Engineer: The binder covers a helical surface of a DUF6538 domain-containing protein from Paracoccaceae, where hydrophobic side chains lie among arginines and lysines.

The target sequence is: MNGQPHLFRRGQVFHWRRRISRQSTKIVDIKLSLRTTDPRIAVILARKLSAESDIVMEHAVRNQITETEARSWLAEVAKRERAKIATIAMFKHLRRRRSQGGACNPEVKDNDPQPIRTDVDQVHQD

The starting minibinder, 67 residues long, is: DDEAIEVMREMVREAKRNGKASRADLERISRRYGILTPEEFDVGVRIVENILNDPNFTFDEFVEIMQ

Predicted complex (target, then binder):
Amino acid sequence: MNGQPHLFRRGQVFHWRRRISRQSTKIVDIKLSLRTTDPRIAVILARKLSAESDIVMEHAVRNQITETEARSWLAEVAKRERAKIATIAMFKHLRRRRSQGGACNPEVKDNDPQPIRTDVDQVHQD
Amino acid sequence: DDEAIEVMREMVREAKRNGKASRADLERISRRYGILTPEEFDVGVRIVENILNDPNFTFDEFVEIMQ
Repeated sequence: MNGQPHLFRRGQVFHWRRRISRQSTKIVDIKLSLRTTDPRIAVILARKLSAESDIVMEHAVRNQITETEARSWLAEVAKRERAKIATIAMFKHLRRRRSQGGACNPEVKDNDPQPIRTDVDQVHQD
Repeated sequence: DDEAIEVMREMVREAKRNGKASRADLERISRRYGILTPEEFDVGVRIVENILNDPNFTFDEFVEIMQ
């Protein structure tokens, strides 16, 4: 059994696809690139897309929206969720940059407000 | 980066208690720990807002991505 429905890989890039058929006739078939090679991120994105698609595909099957509109809706969900994940990646990057850069320190990075500040007796001339 | 995760956990708990991500309240929490820079805090607030506003985006997913 697959661990995550609708998720598949094409080369190194993960994709999401959901297809609905009635009596062997295809009715709606939507495929999106998740634009990631990281399987953990792909699973998170696919979970969110699969959940939203329950409503979106129902509207498409009922002809309340077109397949193109349904795809656009789900593509926008994927874009929004990628942006949220990118925000976390930025936070992680900032944390790792500071911890990796702290050993060798030209005076540019010393202005972090830390408990060992000594501005009490030393004010740089302005 | 267990310290940053813990600060973020407390910020998320506060936002969920209040039903909103008050920047002043979150800043008070962050200053108590004293480990986030202003830039890190700004990004952290956006993460708290995202978790608060999306019931399908959990703190556990944040931790998973951080690790």

How do they meet?

Analyst: Mainly through binder helices 3 and 4, which cover the target's Ile88 and Phe91 while acidic side chains reach the surrounding positive charges. All structures and binding outcomes here are computed, not measured.

Engineer: The binder's loop residue Ile35 hydrogen-bonds through its backbone to target Arg95 and Arg98. Would Ile35Glu hurt the binder's grip?

Analyst: No, predicted binding holds steady. Glutamate keeps both bonds, presumably because they need no particular side chain. The starting design remains the current lead.

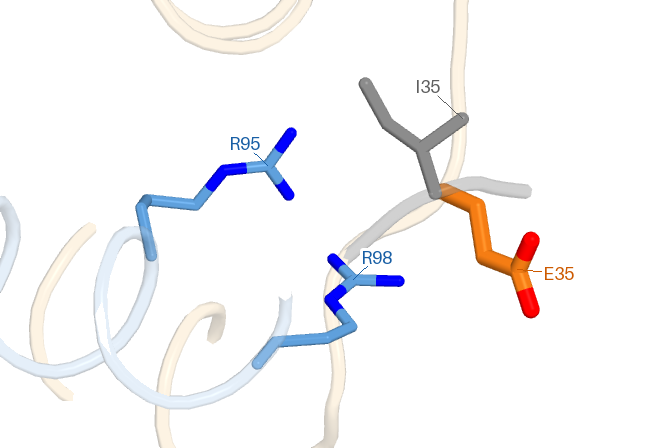
Ile35Glu beside target Arg95 and Arg98, with the old side chain gray, the new one orange and target residues blue. Dashes in these pictures mark polar contacts in a single prediction; the text goes by what most predictions agree on, which may be fewer bonds.

Engineer: Asn50 in helix 3 rests against target Lys84, and Glu61 in helix 4 forms a salt bridge with target Lys48. Does a candidate with Asn50Asp and Glu61Asp bind more tightly than the current lead?

Analyst: No, predicted binding is far weaker. No reliable bound arrangement emerges, so contacts cannot explain the loss, and this pair alone cannot show which change is responsible.

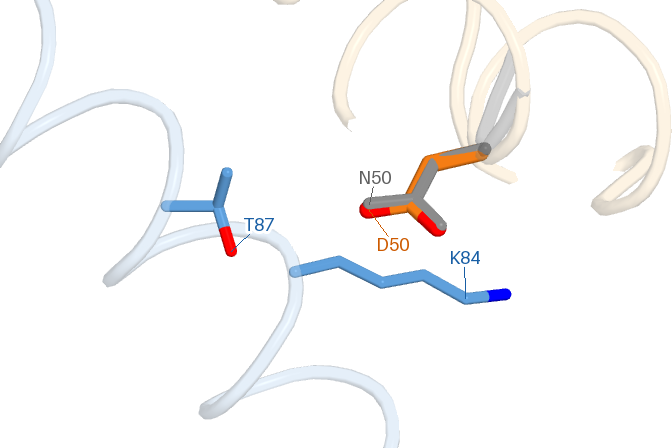
Asn50Asp, overlaid on the earlier design's pose, near target Lys84 and Thr87.

Engineer: Glu40 in helix 3 touches target Leu94 and pairs with target Arg95 and Arg98. Does Glu40Tyr improve binding, or is it a liability?

Analyst: It's a predicted liability. Tyrosine lies against target Phe91 and Arg95, but the salt bridges disappear, as do binder Ile35's backbone bonds. The arginines probably need a well-placed negative charge here.

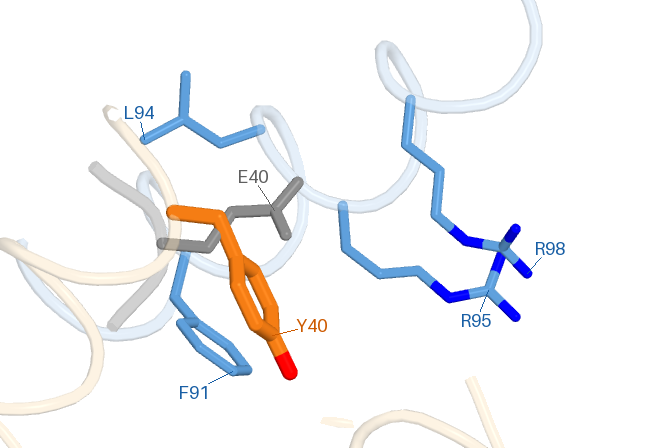
Glu40Tyr with target Phe91, Leu94, Arg95 and Arg98.

Engineer: The binder's loop residue Thr37 leans on target Arg98. What is the net effect of Thr37Tyr?

Analyst: Essentially none on modelled binding. Tyrosine also reaches target Gln114 and Pro115, but the binder shifts and its Ile35 loses the bond to target Arg98, so gains and losses may cancel. The change is not kept.

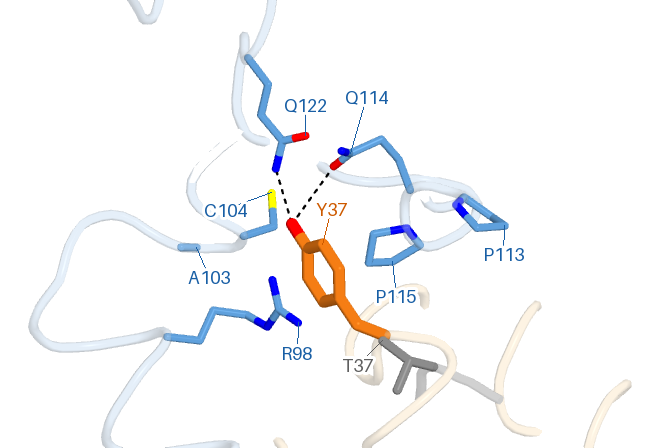
Thr37Tyr among target residues including Arg98, Gln114 and Pro115.

Engineer: Val43 in helix 3 contacts target Thr87, Met90 and Phe91, while Phe62 in helix 4 covers target Ile88 and Phe91. Does combining Val43Phe and Phe62Pro raise, lower or preserve binding?

Analyst: It lowers predicted binding sharply, leaving the binder's placement uncertain. Phenylalanine could crowd the interface and proline could distort helix 4, but their effects are not separated.

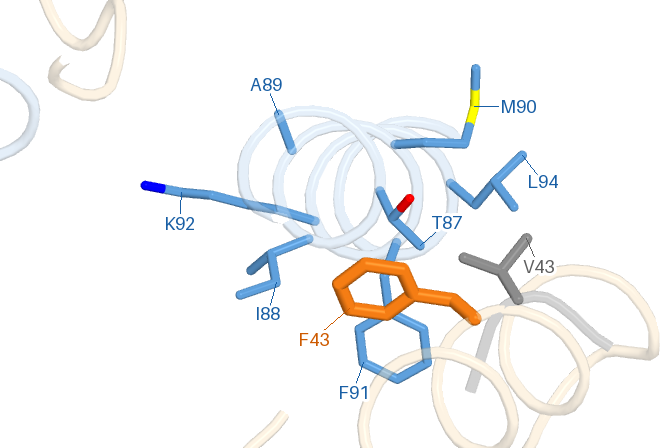
Val43Phe, overlaid on the earlier design's pose, near target Thr87, Met90 and Phe91.

Engineer: Asp1, at the binder's tip, touches target Arg95 and forms a salt bridge with it. How does Asp1Asn affect the thermodynamic favourability of binding?

Analyst: It is computed to be about the same, so the current lead stands. Asparagine keeps the contact without the charge pairing, suggesting that this bridge is dispensable.

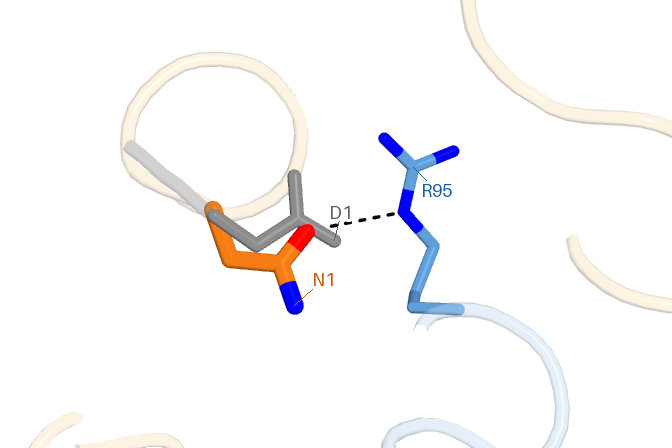
Asp1Asn beside target Arg95.

Engineer: Would Glu61Asp alone, shortening the helix 4 side chain that pairs with target Lys48, hurt the grip?

Analyst: No, it is predicted to improve it, and this candidate becomes the current lead. Aspartate pairs with target Arg47 instead and nestles against target Ile44, apparently a better fit for the shorter acid. That points to Asn50Asp, alone or in combination, as the earlier pair's problem.

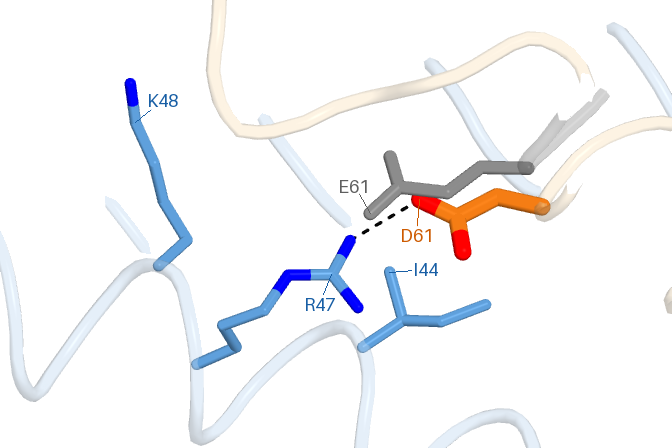
Glu61Asp with target Ile44, Arg47 and Lys48.

Engineer: In helix 3, Glu39 touches target Leu94 and pairs with target Arg97, while Asn50 meets target Lys84. Do Glu39Tyr and Asn50Glu together give tighter binding?

Analyst: No, it is expected to be weaker. Binder Glu50 gains a salt bridge to Lys84, and Tyr39 keeps the Leu94 contact but loses the bridge to Arg97. Binder Val43 also leaves target Thr87. These losses may outweigh the gain, though neither change can be blamed alone.

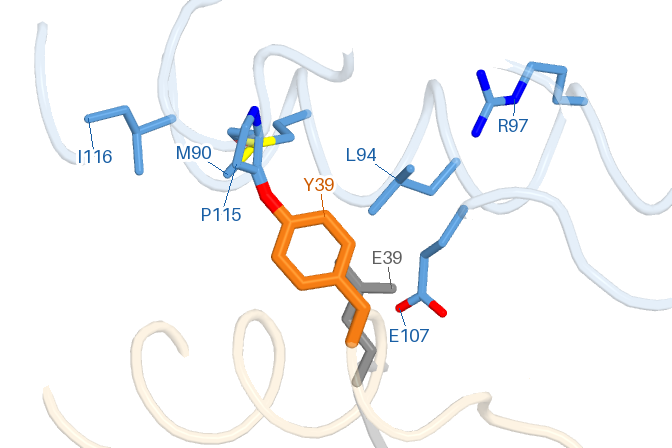
Glu39Tyr near target Met90, Leu94 and Arg97.

Engineer: In the current lead, loop residue Phe57 contacts target Ile44, Lys84 and Ile88, and terminal Gln67 bonds through its backbone to target Lys92. Are Phe57Tyr and Gln67Asp together an improvement or a liability?

Analyst: A liability, by the prediction. Tyrosine hydrogen-bonds to the backbone of target Lys84 but gives up Ile44, and aspartate only grazes target Arg40 and Lys92. Either lost contact might contribute.

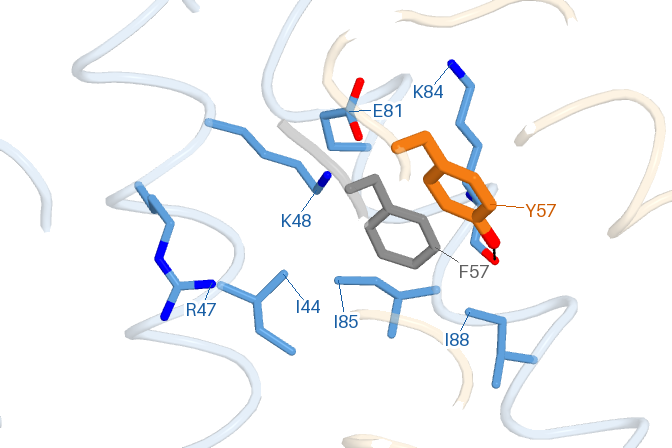
Phe57Tyr among target residues including Ile44, Lys84 and Ile88.

Engineer: Binder Glu40 bridges target Arg95 and Arg98, and binder Phe62 sits on target Ile88 and Phe91. What is the net effect of Glu40Asp with Phe62Leu?

Analyst: A large net loss in computed binding. Aspartate hardly reaches its neighbours, leucine retains only Ile88, and binder Asp1, Ala4 and Glu39 lose packing too. Both replacements may be too short, though their shares are unknown.

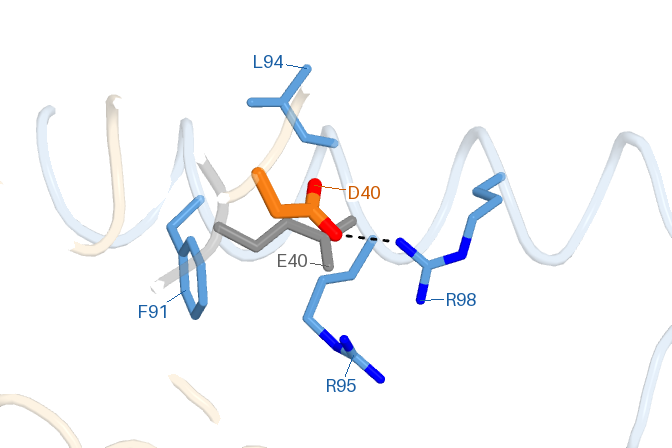
Glu40Asp with target Phe91, Leu94, Arg95 and Arg98.

Engineer: Binder Asp1 pairs with target Arg95, and loop residue Leu36 rests on target Phe91 and Arg95. Tell me whether Asp1Tyr with Leu36Lys raises, lowers or preserves binding.

Analyst: It lowers predicted binding greatly. Tyrosine finds no lasting contact, lysine sits against the similarly charged target Arg98, and binder Ile35 loses its backbone bonds. Repulsion and lost hydrophobic contact are plausible causes, but neither change is isolated.

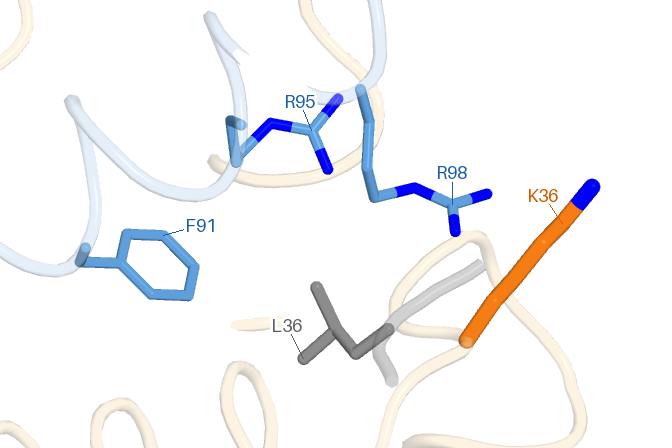
Leu36Lys with target Phe91, Arg95 and Arg98.

Engineer: At the binder's end, Gln67 has that backbone bond to target Lys92. How does Gln67Asn affect the favourability of binding?

Analyst: It is essentially unaffected in the prediction, and the change is not kept. Asparagine only brushes target Arg40 and Lys92, so the terminal bond seems to matter little.

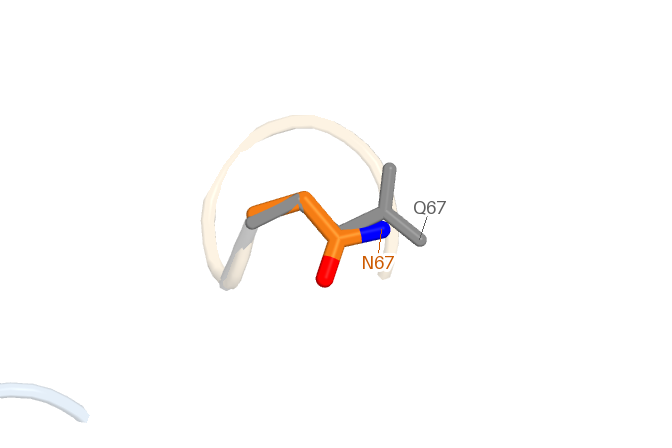
Gln67Asn, with no target residue close enough to draw.

Engineer: Would Ile35Val, in the loop whose backbone holds target Arg95 and Arg98, hurt the grip?

Analyst: No, binding is expected to hold steady, though only the Arg95 bond remains. As with glutamate, side-chain identity appears unimportant here. The current lead keeps isoleucine.

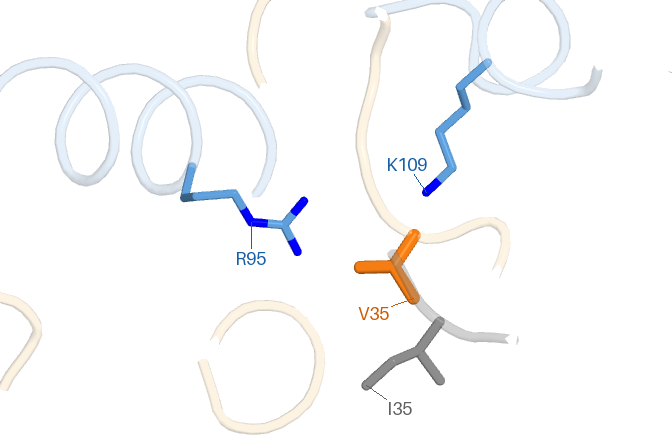
Ile35Val with target Arg95 and Lys109.

Engineer: Phe62Trp enlarges the helix 4 ring lying on target Ile88 and Phe91. Does this candidate bind more tightly?

Analyst: No, modelled binding is far weaker. Tryptophan touches the same residues, and binder Leu36 loses contact with target Arg95, which hardly explains so large a drop. With the proline and leucine candidates, it suggests a site closely matched to phenylalanine.

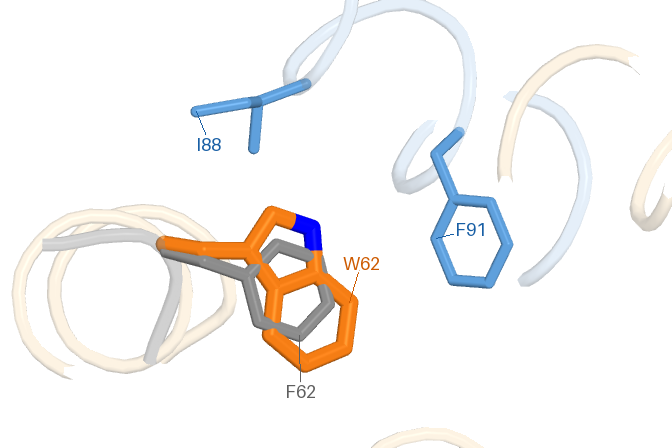
Phe62Trp beside target Ile88 and Phe91, with the old binder overlaid on the new pose.

Engineer: Gly44 in helix 3 makes only glancing contact with target Phe91. Does Gly44Glu improve binding, or is it a liability?

Analyst: It's a severe predicted liability. Glutamate meets Phe91 and pairs with target Arg95, but that arginine trades binder Asp1 and Ile35 for binder Ser30 and Tyr33. The added bulk probably disturbs a close fit.

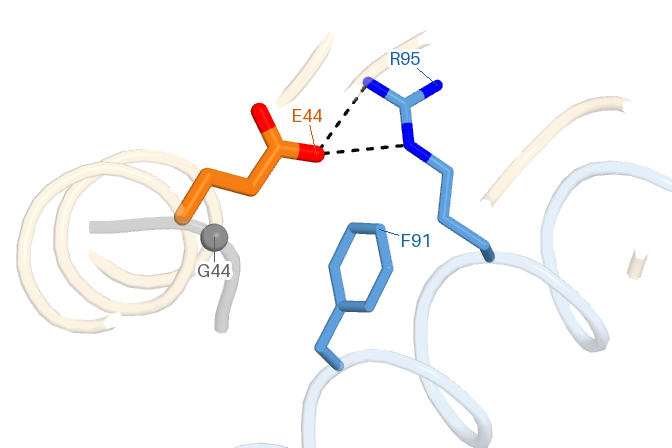
Gly44Glu with target Phe91 and Arg95.

Engineer: Loop residue Phe57 contacts target Ile44, Lys84 and Ile88, while Glu64 in helix 4 touches target Arg40 and bonds to it through the backbone. What is the net effect of Phe57Leu with Glu64Thr?

Analyst: A net gain in predicted binding, and both changes join the current lead. Leucine touches only Lys84, and threonine keeps the same interactions with Arg40. The contacts don't explain the gain, and neither change can take sole credit.

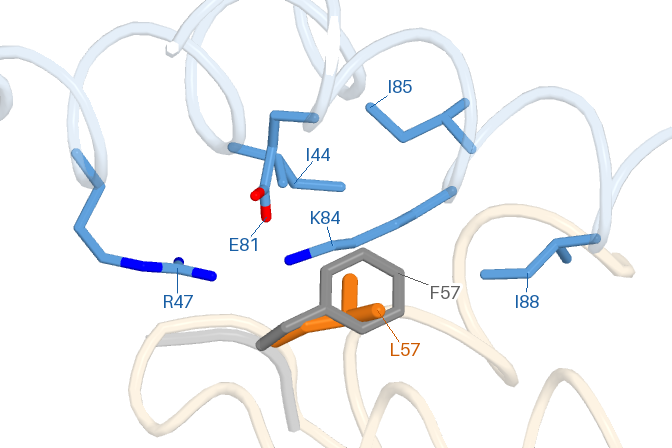
Phe57Leu among target residues including Ile44, Lys84 and Ile88.

Engineer: Which design is best overall?

Analyst: The one carrying Phe57Leu, Glu61Asp and Glu64Thr. It has a confidently modelled interface and is predicted to bind far better than the start.

Its sequence is: DDEAIEVMREMVREAKRNGKASRADLERISRRYGILTPEEFDVGVRIVENILNDPNLTFDDFVTIMQ

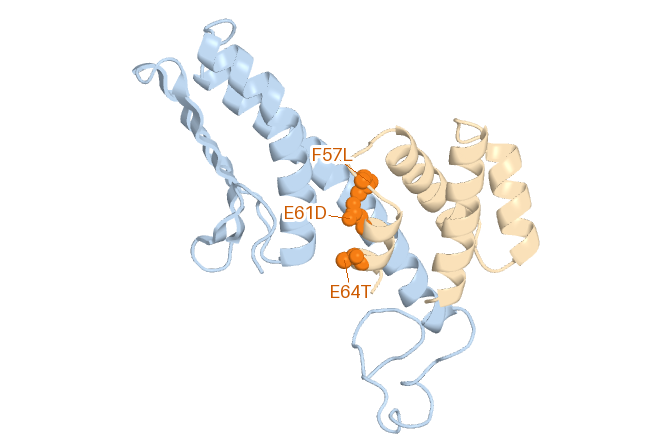
The whole final complex, with the target pale blue, the binder pale orange and side chains that differ from the start as orange spheres.

Engineer: What does this target want from a binder?

Analyst: The predictions favour closely fitted hydrophobic side chains over the target's Ile88 and Phe91 patch, supplied by binder Leu36, Val43, Ile47, Phe62, Ile65 and Met66, with Gly44 leaving room. Around them they favour acids of suitable length: binder Glu40 for target Arg95 and Arg98, Asp61 for target Arg47, and possibly Glu39 for target Arg97. Binder Leu57 and Thr64 are favoured as a pair, while positions 1, 35, 37 and 67 tolerate some substitution.

They disfavour tryptophan at binder position 62, glutamate at 44 and tyrosine at 40. Paired changes also caution, less firmly, against an acid at 50, a shorter acid at 40, a positive charge at 36, more bulk at 43 and loss of the aromatic ring at 62.